# Nanobody mutants against FtsK

The target is the cell division protein FtsK from Bacillaceae.

Target sequence: MSDQYLSDEIAEKHYEEAKEFVIAMQAASVSMMQRRFRIGYMSAAKIIDCLEENGIIGPYEGSKPRKILIQK

Starting nanobody, numbered sequentially along the chain: QVQLVETGGGLVQTGGSLRLSCKASGRTSDIKAVGWFRQAPGKERDFVAKIVWRFDRITYADSVKGRFTISRDNASNMVYLLMNNLKPEDTAVYYCAAIDIEKAVFSRPKNYDYWGQGTQVTVSS

Here is the predicted structure of the unmutated complex.
């Protein structure tokens, strides 16, 4: 099983809790996901990608924090 | 409900190009994302590329990055997959698929609810 498929599985497992966490915290970053779920960069990055694709958070803004598009 | 039909498959030589088309019909205004997947004989369906309507976000599988280009035309409800520099390992049935609701991971085939019937791409050496 490649690391890519494992990353997808791990991201899918945590997605709903990550969504709730990000909405509650009104903040989102790859490092937040890594720390909260004790997961690697690839899985954490996929969670962030999915939150963006579903409209929970805004796009990457360089040095600025991601906008949270759903209010708590 | 959404209906999808793929066209554009065929036989090409290594190094050749094909453009696949995915025509969407039905409740197309609800589409959030369209993905291209492929299935070689005896293998599972693999992610190739996707385009997400929010921010027009495009993602490719590593194996096709730099060679394949996904695009869409909202006026015609078409999604295209331009495949350049084709290799024998690209031989597969290619499917387009769509999501119209929130999903945890947009690169997983199991999360797509609408599927075309597929179009065969065969790359000869």
């Amino acid at each position: 099983m490649s690391d890519q498929y494992l990353s997808d599985e791990i991201a899918e497992k945590h997605y709903e809790e990550a969504k709730e966490f990000v909405i509650a915290m009104q903040a989102a970053s790859v490092s937040m996901m890594q720390r909260r779920f004790r997961i690697g960069y690839m899985s954490a990055a996929k969670i962030i990608d999915c939150l963006e694709e579903n409209g929970i958070i805004g796009p990457y803004e360089g040095s600025k924090p991601r906008k949270i598009l759903i209010q708590k | 409900q959404v209906q999808l039909v793929e066209t554009g498959g065929g036989l090409v030589q290594t190094g050749g190009s094909l453009r696949l088309s995915c025509k969407a019909s039905g409740r197309t205004s609800d589409i959030k994302a369209v993905g291209w997947f492929r299935q070689a004989p005896g293998k599972e369906r693999d992610f190739v590329a996707k385009i997400v309507w929010r921010f027009d976000r495009i993602t490719y599988a590593d194996s096709v990055k730099g060679r394949f280009t996904i695009s869409r035309d909202n006026a015609s409800n078409m999604v295209y997959l331009l495949m350049n520099n084709l290799k024998p390992e690209d031989t597969a049935v290619y499917y387009c698929a769509a999501i119209d609701i929130e999903k945890a991971v947009f690169s997983r085939p199991k999360n797509y609810d609408y599927w075309g019937q597929g179009t065969q791409v065969t790359v000869s050496s």

All structures and effects on binding here are computed, from a model's assessment of each predicted interface, and none is measured.

## CDR2 and CDR3 along the target's helices

The first mutant combines V52T, R57S and E102Y, and it ranks lower than the starting sequence. The model cannot place it reliably, so only the old contacts offer clues. In CDR2, Val52 rests on target Glu53, and Arg57 forms salt bridges with target Asp49, Glu52 and Glu53. In CDR3, Glu102 pairs with target Lys19 and hydrogen-bonds to target Tyr15. Losing these charge pairs is a plausible cause.

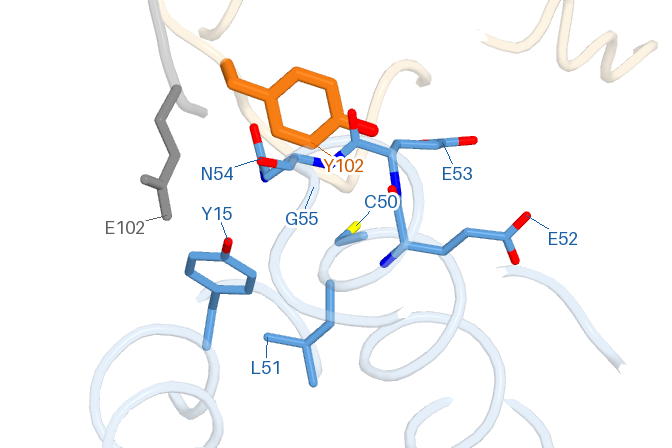
E102Y overlaid on the parent's pose near target Tyr15 and Asn54, with the old side chain gray, the new one orange and target residues blue. Each close-up shows one of several predicted models, with close polar atoms joined by dashes; the text counts only contacts that most of the models share.

With F55W and V105I, computed binding stays about level, and the parent sequence is retained. Trp55 covers target Glu52 and Pro59 as phenylalanine does, while Ile105 inherits valine's place against target Asp8, Ala11, Glu12 and Cys50. The larger side chains fit but find no new partners.

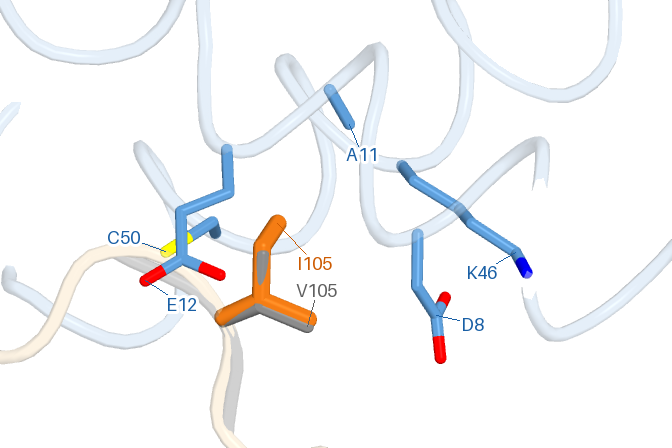
V105I beside target Asp8, Ala11, Glu12 and Cys50.

The R54I and R57K mutant scores above its parent. Position 54 trades an arginine lying against target Gly55 for an isoleucine on target Glu53, whose side-chain carbons offer some nonpolar surface. Lys57 preserves the salt bridges to target Asp49, Glu52 and Glu53, and the binder's Phe55 now also reaches target Gly58. Closer packing with the charge pairing intact may explain the gain. Both replacements enter the parent sequence.

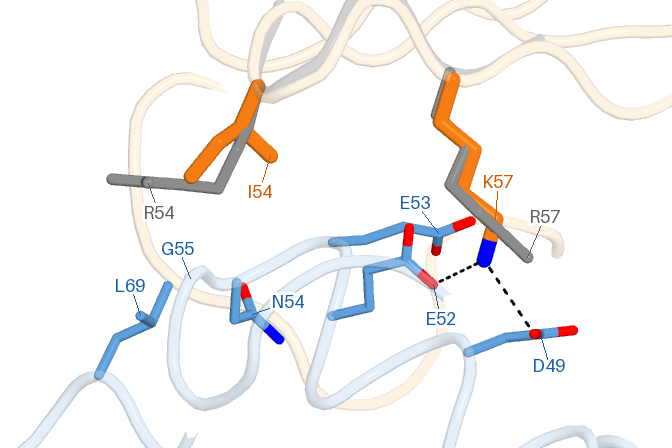
R54I and R57K near target Asp49, Glu52, Glu53 and Gly55.

V52L with K110R sends computed binding sharply down, and both are dropped. Leu52 still sits on target Glu53, but Arg110 only grazes target Glu12, where lysine makes a salt bridge. The binder's Lys50 also ends up near the like-charged target Lys46. Either electrostatic change could contribute.

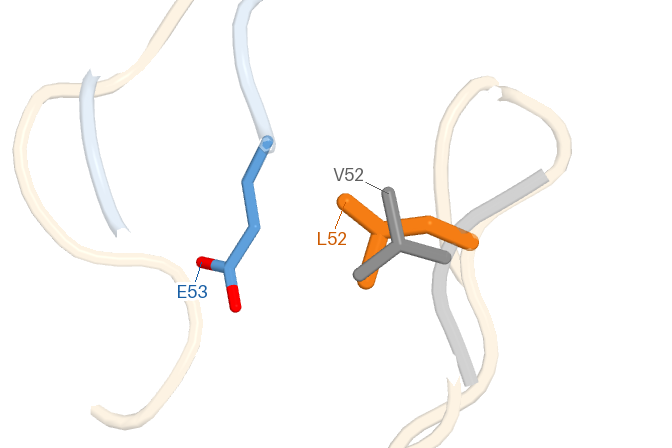
V52L next to target Glu53.

Next come F55W and F106M, which together rank higher and are carried forward. This time Trp55 hydrogen-bonds to the backbone of target Glu52, which a phenylalanine ring cannot do, and extends the packing on target Gly58 and Pro59 to Leu69. Position 106 moves from target Glu53 and Asn54 to Glu12 and Tyr15, suggesting that CDR3 has shifted. Framework residues Arg45 and Asp46 gain hydrogen bonds to target Tyr5 and Gln4, respectively, while Lys57 loses its salt bridge to target Glu52. Since tryptophan brought no gain earlier, any benefit from it seems to depend on the surrounding sequence.

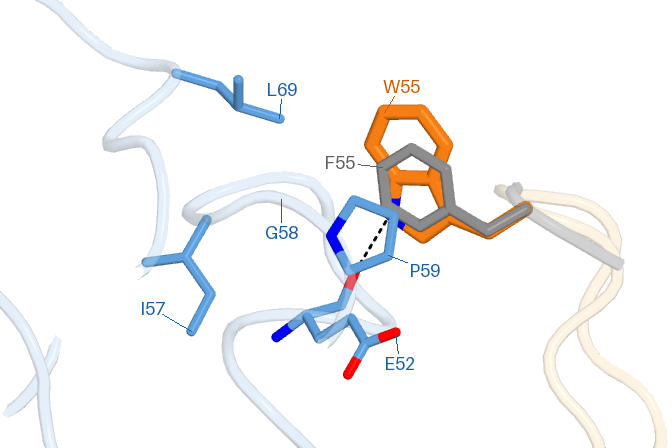
F55W among target Glu52, Gly58, Pro59 and Leu69.

## Loop contacts near target Glu12 and Glu53

A mutant carrying V105A, R108Y and P109N falls far below the parent, has no dependable pose and is set aside. In the parent, Val105 now lies on target Glu53 and Asn54, with a backbone hydrogen bond to the latter. Arg108 runs along target Tyr5, Asp8 and Glu9 and pairs with Glu12, while Pro109 rests on target Tyr5. Removing bulk, charge and proline's rigidity at once may leave CDR3 poorly anchored.

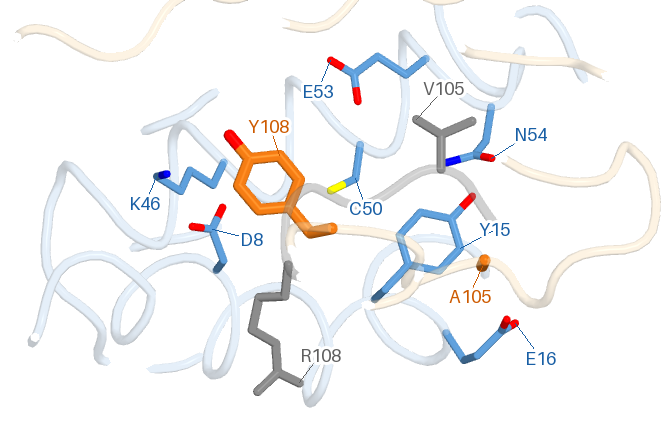
V105A and R108Y overlaid on the parent's pose, with target Asp8, Tyr15, Glu53 and Asn54.

Computed binding goes down with K57R, I101R and N111Y, so the parent stands. Arg57 regains the salt bridge to target Glu52, and Tyr111 keeps asparagine's hydrogen bond to target Glu12 while adding packing. Position 101 makes no lasting contact as either residue. The framework, however, loses its hydrogen bonds to target Gln4 and Tyr5, which may outweigh the gains in the loops.

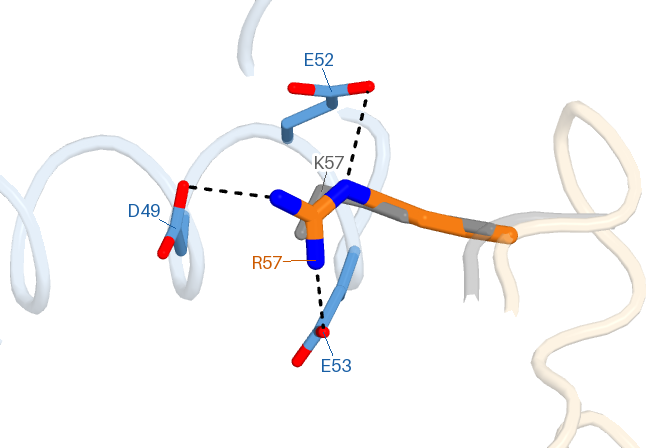
K57R facing target Asp49, Glu52 and Glu53.

Pairing V105K with R108Y gives a much lower rank, and neither is kept. The binding pose is uncertain. Lysine replaces the compact valine on target Glu53 and Asn54, and tyrosine cannot reproduce arginine's salt bridge to target Glu12. A positive charge added elsewhere in the loop apparently does not compensate.

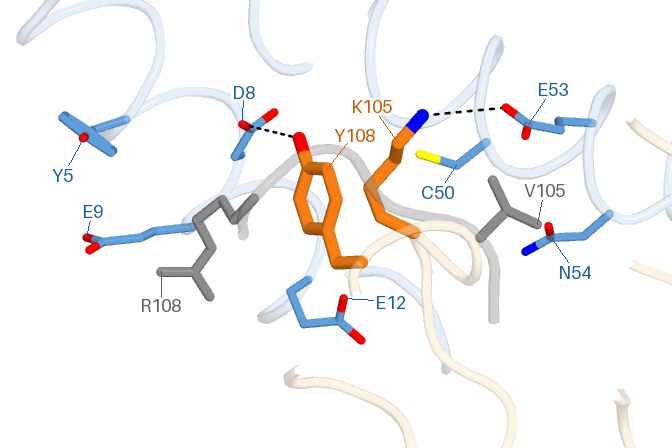
V105K and R108Y with target Asp8, Glu12, Glu53 and Asn54.

The V52K and N111Y mutant scores far below the parent and is discarded, again without a settled pose. Valine's packing on target Glu53 and asparagine's hydrogen bond to target Glu12 are both at stake. Lysine might seem suited to a glutamate, but the binder's Lys50 and Lys57 already pair with Glu53, so another long cation could crowd the site.

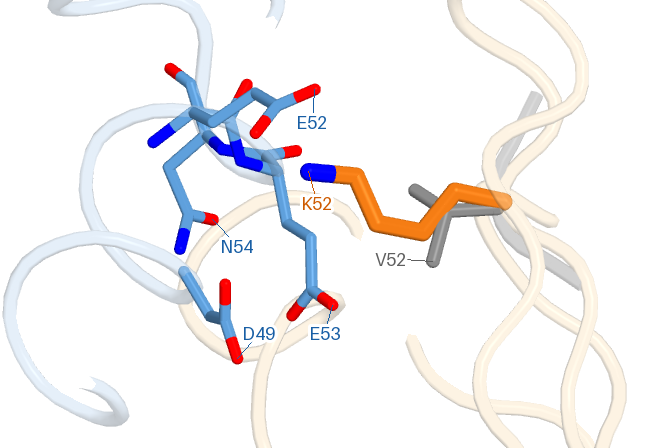
V52K overlaid on the parent's pose near target Asp49, Glu52 and Glu53.

## CDR3 and the target's N-terminal end

For A104V, M106F and S107N, computed binding goes up, and this mutant becomes the parent sequence. Val104 packs against target Tyr15, which alanine only brushes. The restored Phe106 keeps methionine's place on target Glu12 and Tyr15 and also reaches Cys50. Asn107 hydrogen-bonds to target Asp8, where serine is barely in contact. Asn111 gives up its hydrogen bond to target Glu12, but fuller contact along the loop probably offsets that. The credit cannot be divided among the replacements.

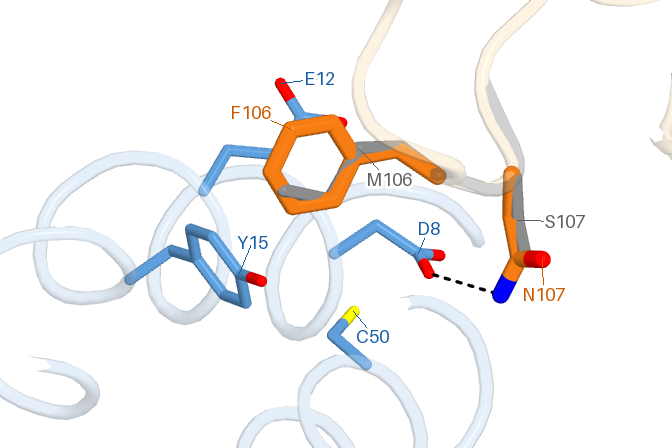
M106F and S107N beside target Asp8, Glu12, Tyr15 and Cys50.

R108Y together with P109I ranks far lower and is not adopted. Tyr108 hydrogen-bonds to target Glu12 but lacks arginine's salt bridge and its reach across target Tyr5, Asp8 and Glu9. Ile109 leaves target Tyr5, and framework residues Asp46 and Phe47 lose hydrogen bonds to target Gln4 and Tyr5. The original arginine and proline appear to help hold this end of the target against the framework.

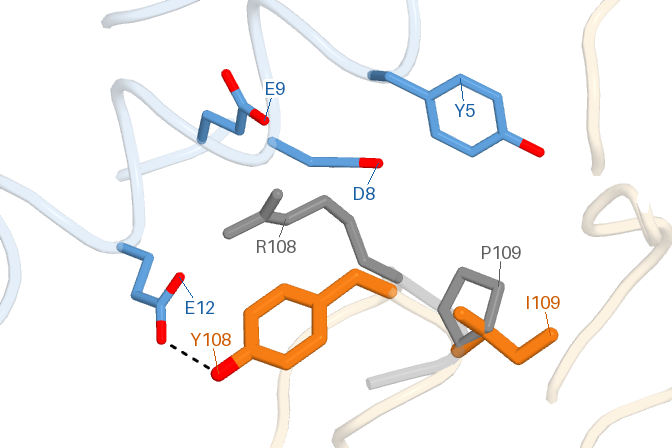
R108Y and P109I near target Tyr5, Asp8, Glu9 and Glu12.

## Side chains around target Glu53 and Tyr15

Combining V52Y and I54R brings a steep drop in computed binding, leaving the parent unchanged. No convincing pose emerges. Both replacements remove a branched aliphatic side chain from target Glu53. Arginine is accommodated at position 54 in the starting design, so the bulky tyrosine is the likelier cause of the uncertain pose, though it is not tested alone.

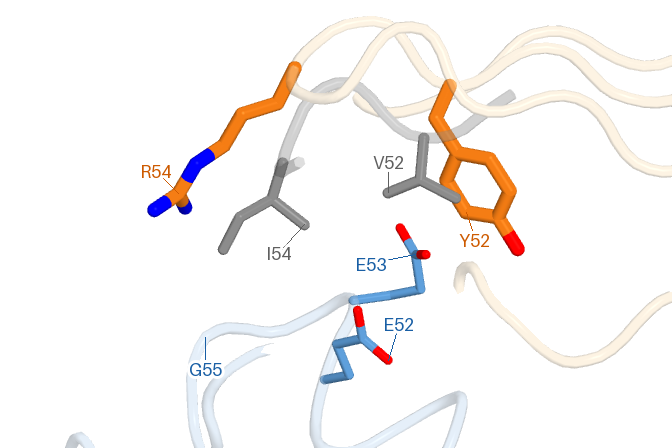
V52Y and I54R with target Glu52, Glu53 and Gly55.

The mutant with V104L and R108G scores well below the parent and goes no further. Leu104 stays on target Tyr15 and adds target Asn54, but Gly108 has no side chain to span the acidic helix. The binder's Lys110 picks up a salt bridge to target Glu12, yet the framework again loses hydrogen bonds to target Gln4 and Tyr5. This suggests that Arg108 supplies shape as well as charge.

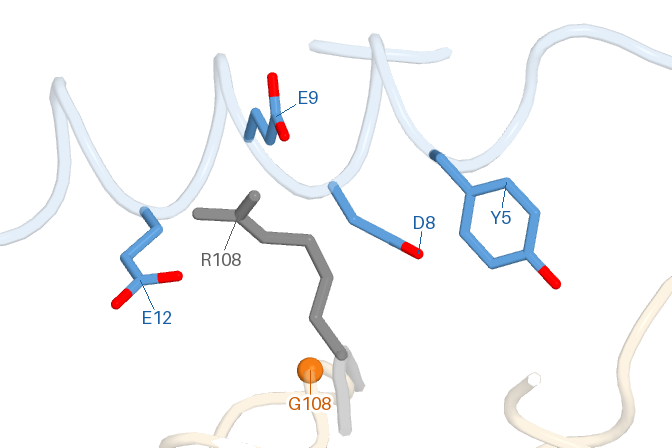
R108G beside target Tyr5, Asp8, Glu9 and Glu12.

With K50D, I54M and F106M, the rank is much lower, the pose is unresolved and the parent is kept. Asp50 puts a negative charge where lysine pairs with target Glu53, making repulsion the leading suspect. The methionines alter packing on target Glu53 and on target Glu12, Tyr15 and Cys50, though Met106 was tolerated in an earlier parent.

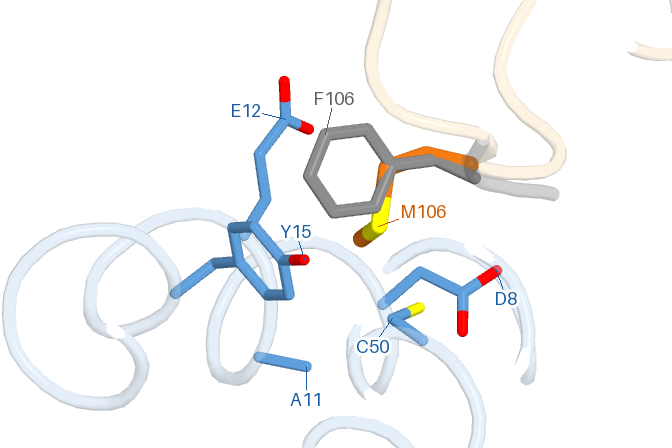
F106M among target Glu12, Tyr15 and Cys50.

I54N and N111S take computed binding far down and are left out. Asn54 of the binder stays on target Glu53 and even hydrogen-bonds to its backbone, while Ser111 loses what is only a marginal contact with target Glu12. Elsewhere, Asn107 separates from target Asp8, and Asp46 no longer packs on target Gln4. The local contacts do not explain so large a fall.

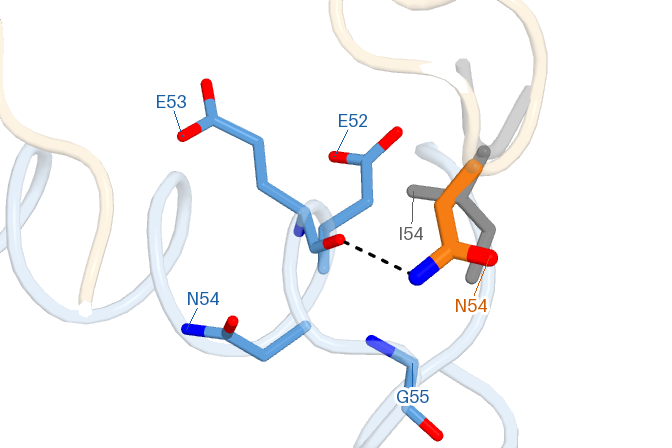
I54N near target Glu52, Glu53, Asn54 and Gly55.

The V105Q and N111E mutant ranks far below the parent and is also rejected. Gln105 gives up valine's hold on target Glu53 and Asn54 and only skims target Asp8 and Cys50. Glu111 sits close to target Glu12, where repulsion is expected. The binder's Glu102 recovers contacts with target Tyr15 and Lys19, but the framework's contact with target Gln4 and Tyr5 thins.

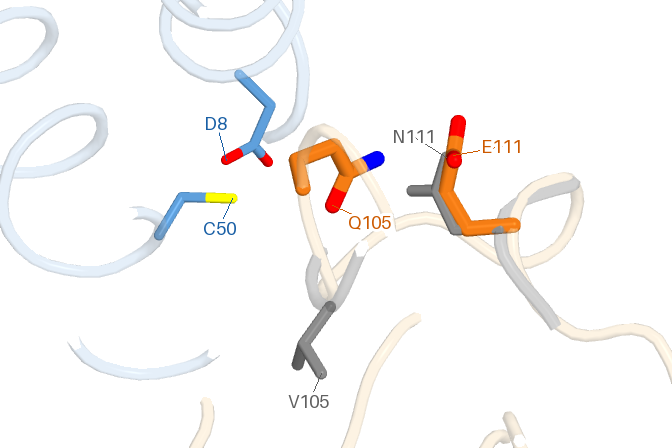
V105Q and N111E with target Asp8 and Cys50, the parent overlaid on the mutant's pose.

## The interface as a whole

The best design carries R54I, F55W, R57K, A104V and S107N, with position 106 back at phenylalanine. It ranks far higher than the starting nanobody, and its interface is predicted with confidence.

Final sequence: QVQLVETGGGLVQTGGSLRLSCKASGRTSDIKAVGWFRQAPGKERDFVAKIVWIWDKITYADSVKGRFTISRDNASNMVYLLMNNLKPEDTAVYYCAAIDIEKVVFNRPKNYDYWGQGTQVTVSS

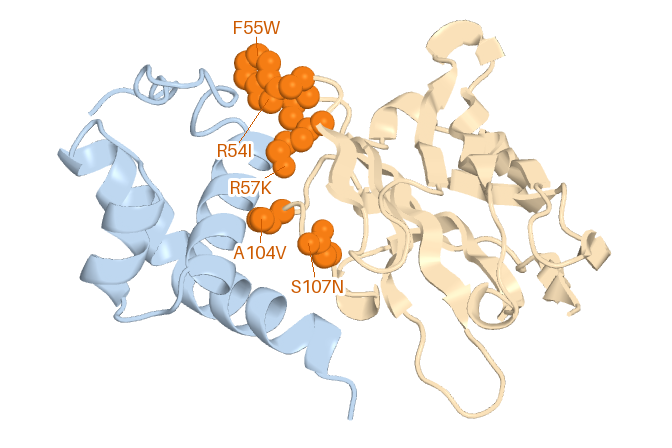
The final complex, with the target pale blue, the binder pale orange and side chains that differ from the start as orange spheres.

The predictions favor a binder that meets FtsK's acidic helices with well-placed positive charges and close packing. Every mutant combines replacements, so preferences at single positions are inferences.

In CDR2, the favored arrangement has Lys50 paired with target Glu53 and Lys57 with target Asp49 and Glu53. Branched aliphatic residues, Val52 and Ile54, pack on that same glutamate. Trp55 covers the target's loops at Gly58, Pro59 and Leu69 and hydrogen-bonds to the backbone of target Glu52.

In CDR3, the predictions favor valines at 104 and 105, against target Tyr15 and Asn54 respectively, and a large hydrophobe at 106 between target Glu12, Tyr15 and Cys50. Asn107 provides a hydrogen bond to target Asp8. Arg108 spans the acidic helix and pairs with target Glu12, while Pro109 and framework residues 45 to 47 hold the target's N-terminal end around Gln4 and Tyr5.

The changes to avoid, by these predictions, are replacing Arg108 or Val52, putting long polar side chains at 105, and placing acids at 50 or 111 beside the target's glutamates. New loop contacts do not appear to pay when the framework loses its hold on target Gln4 and Tyr5.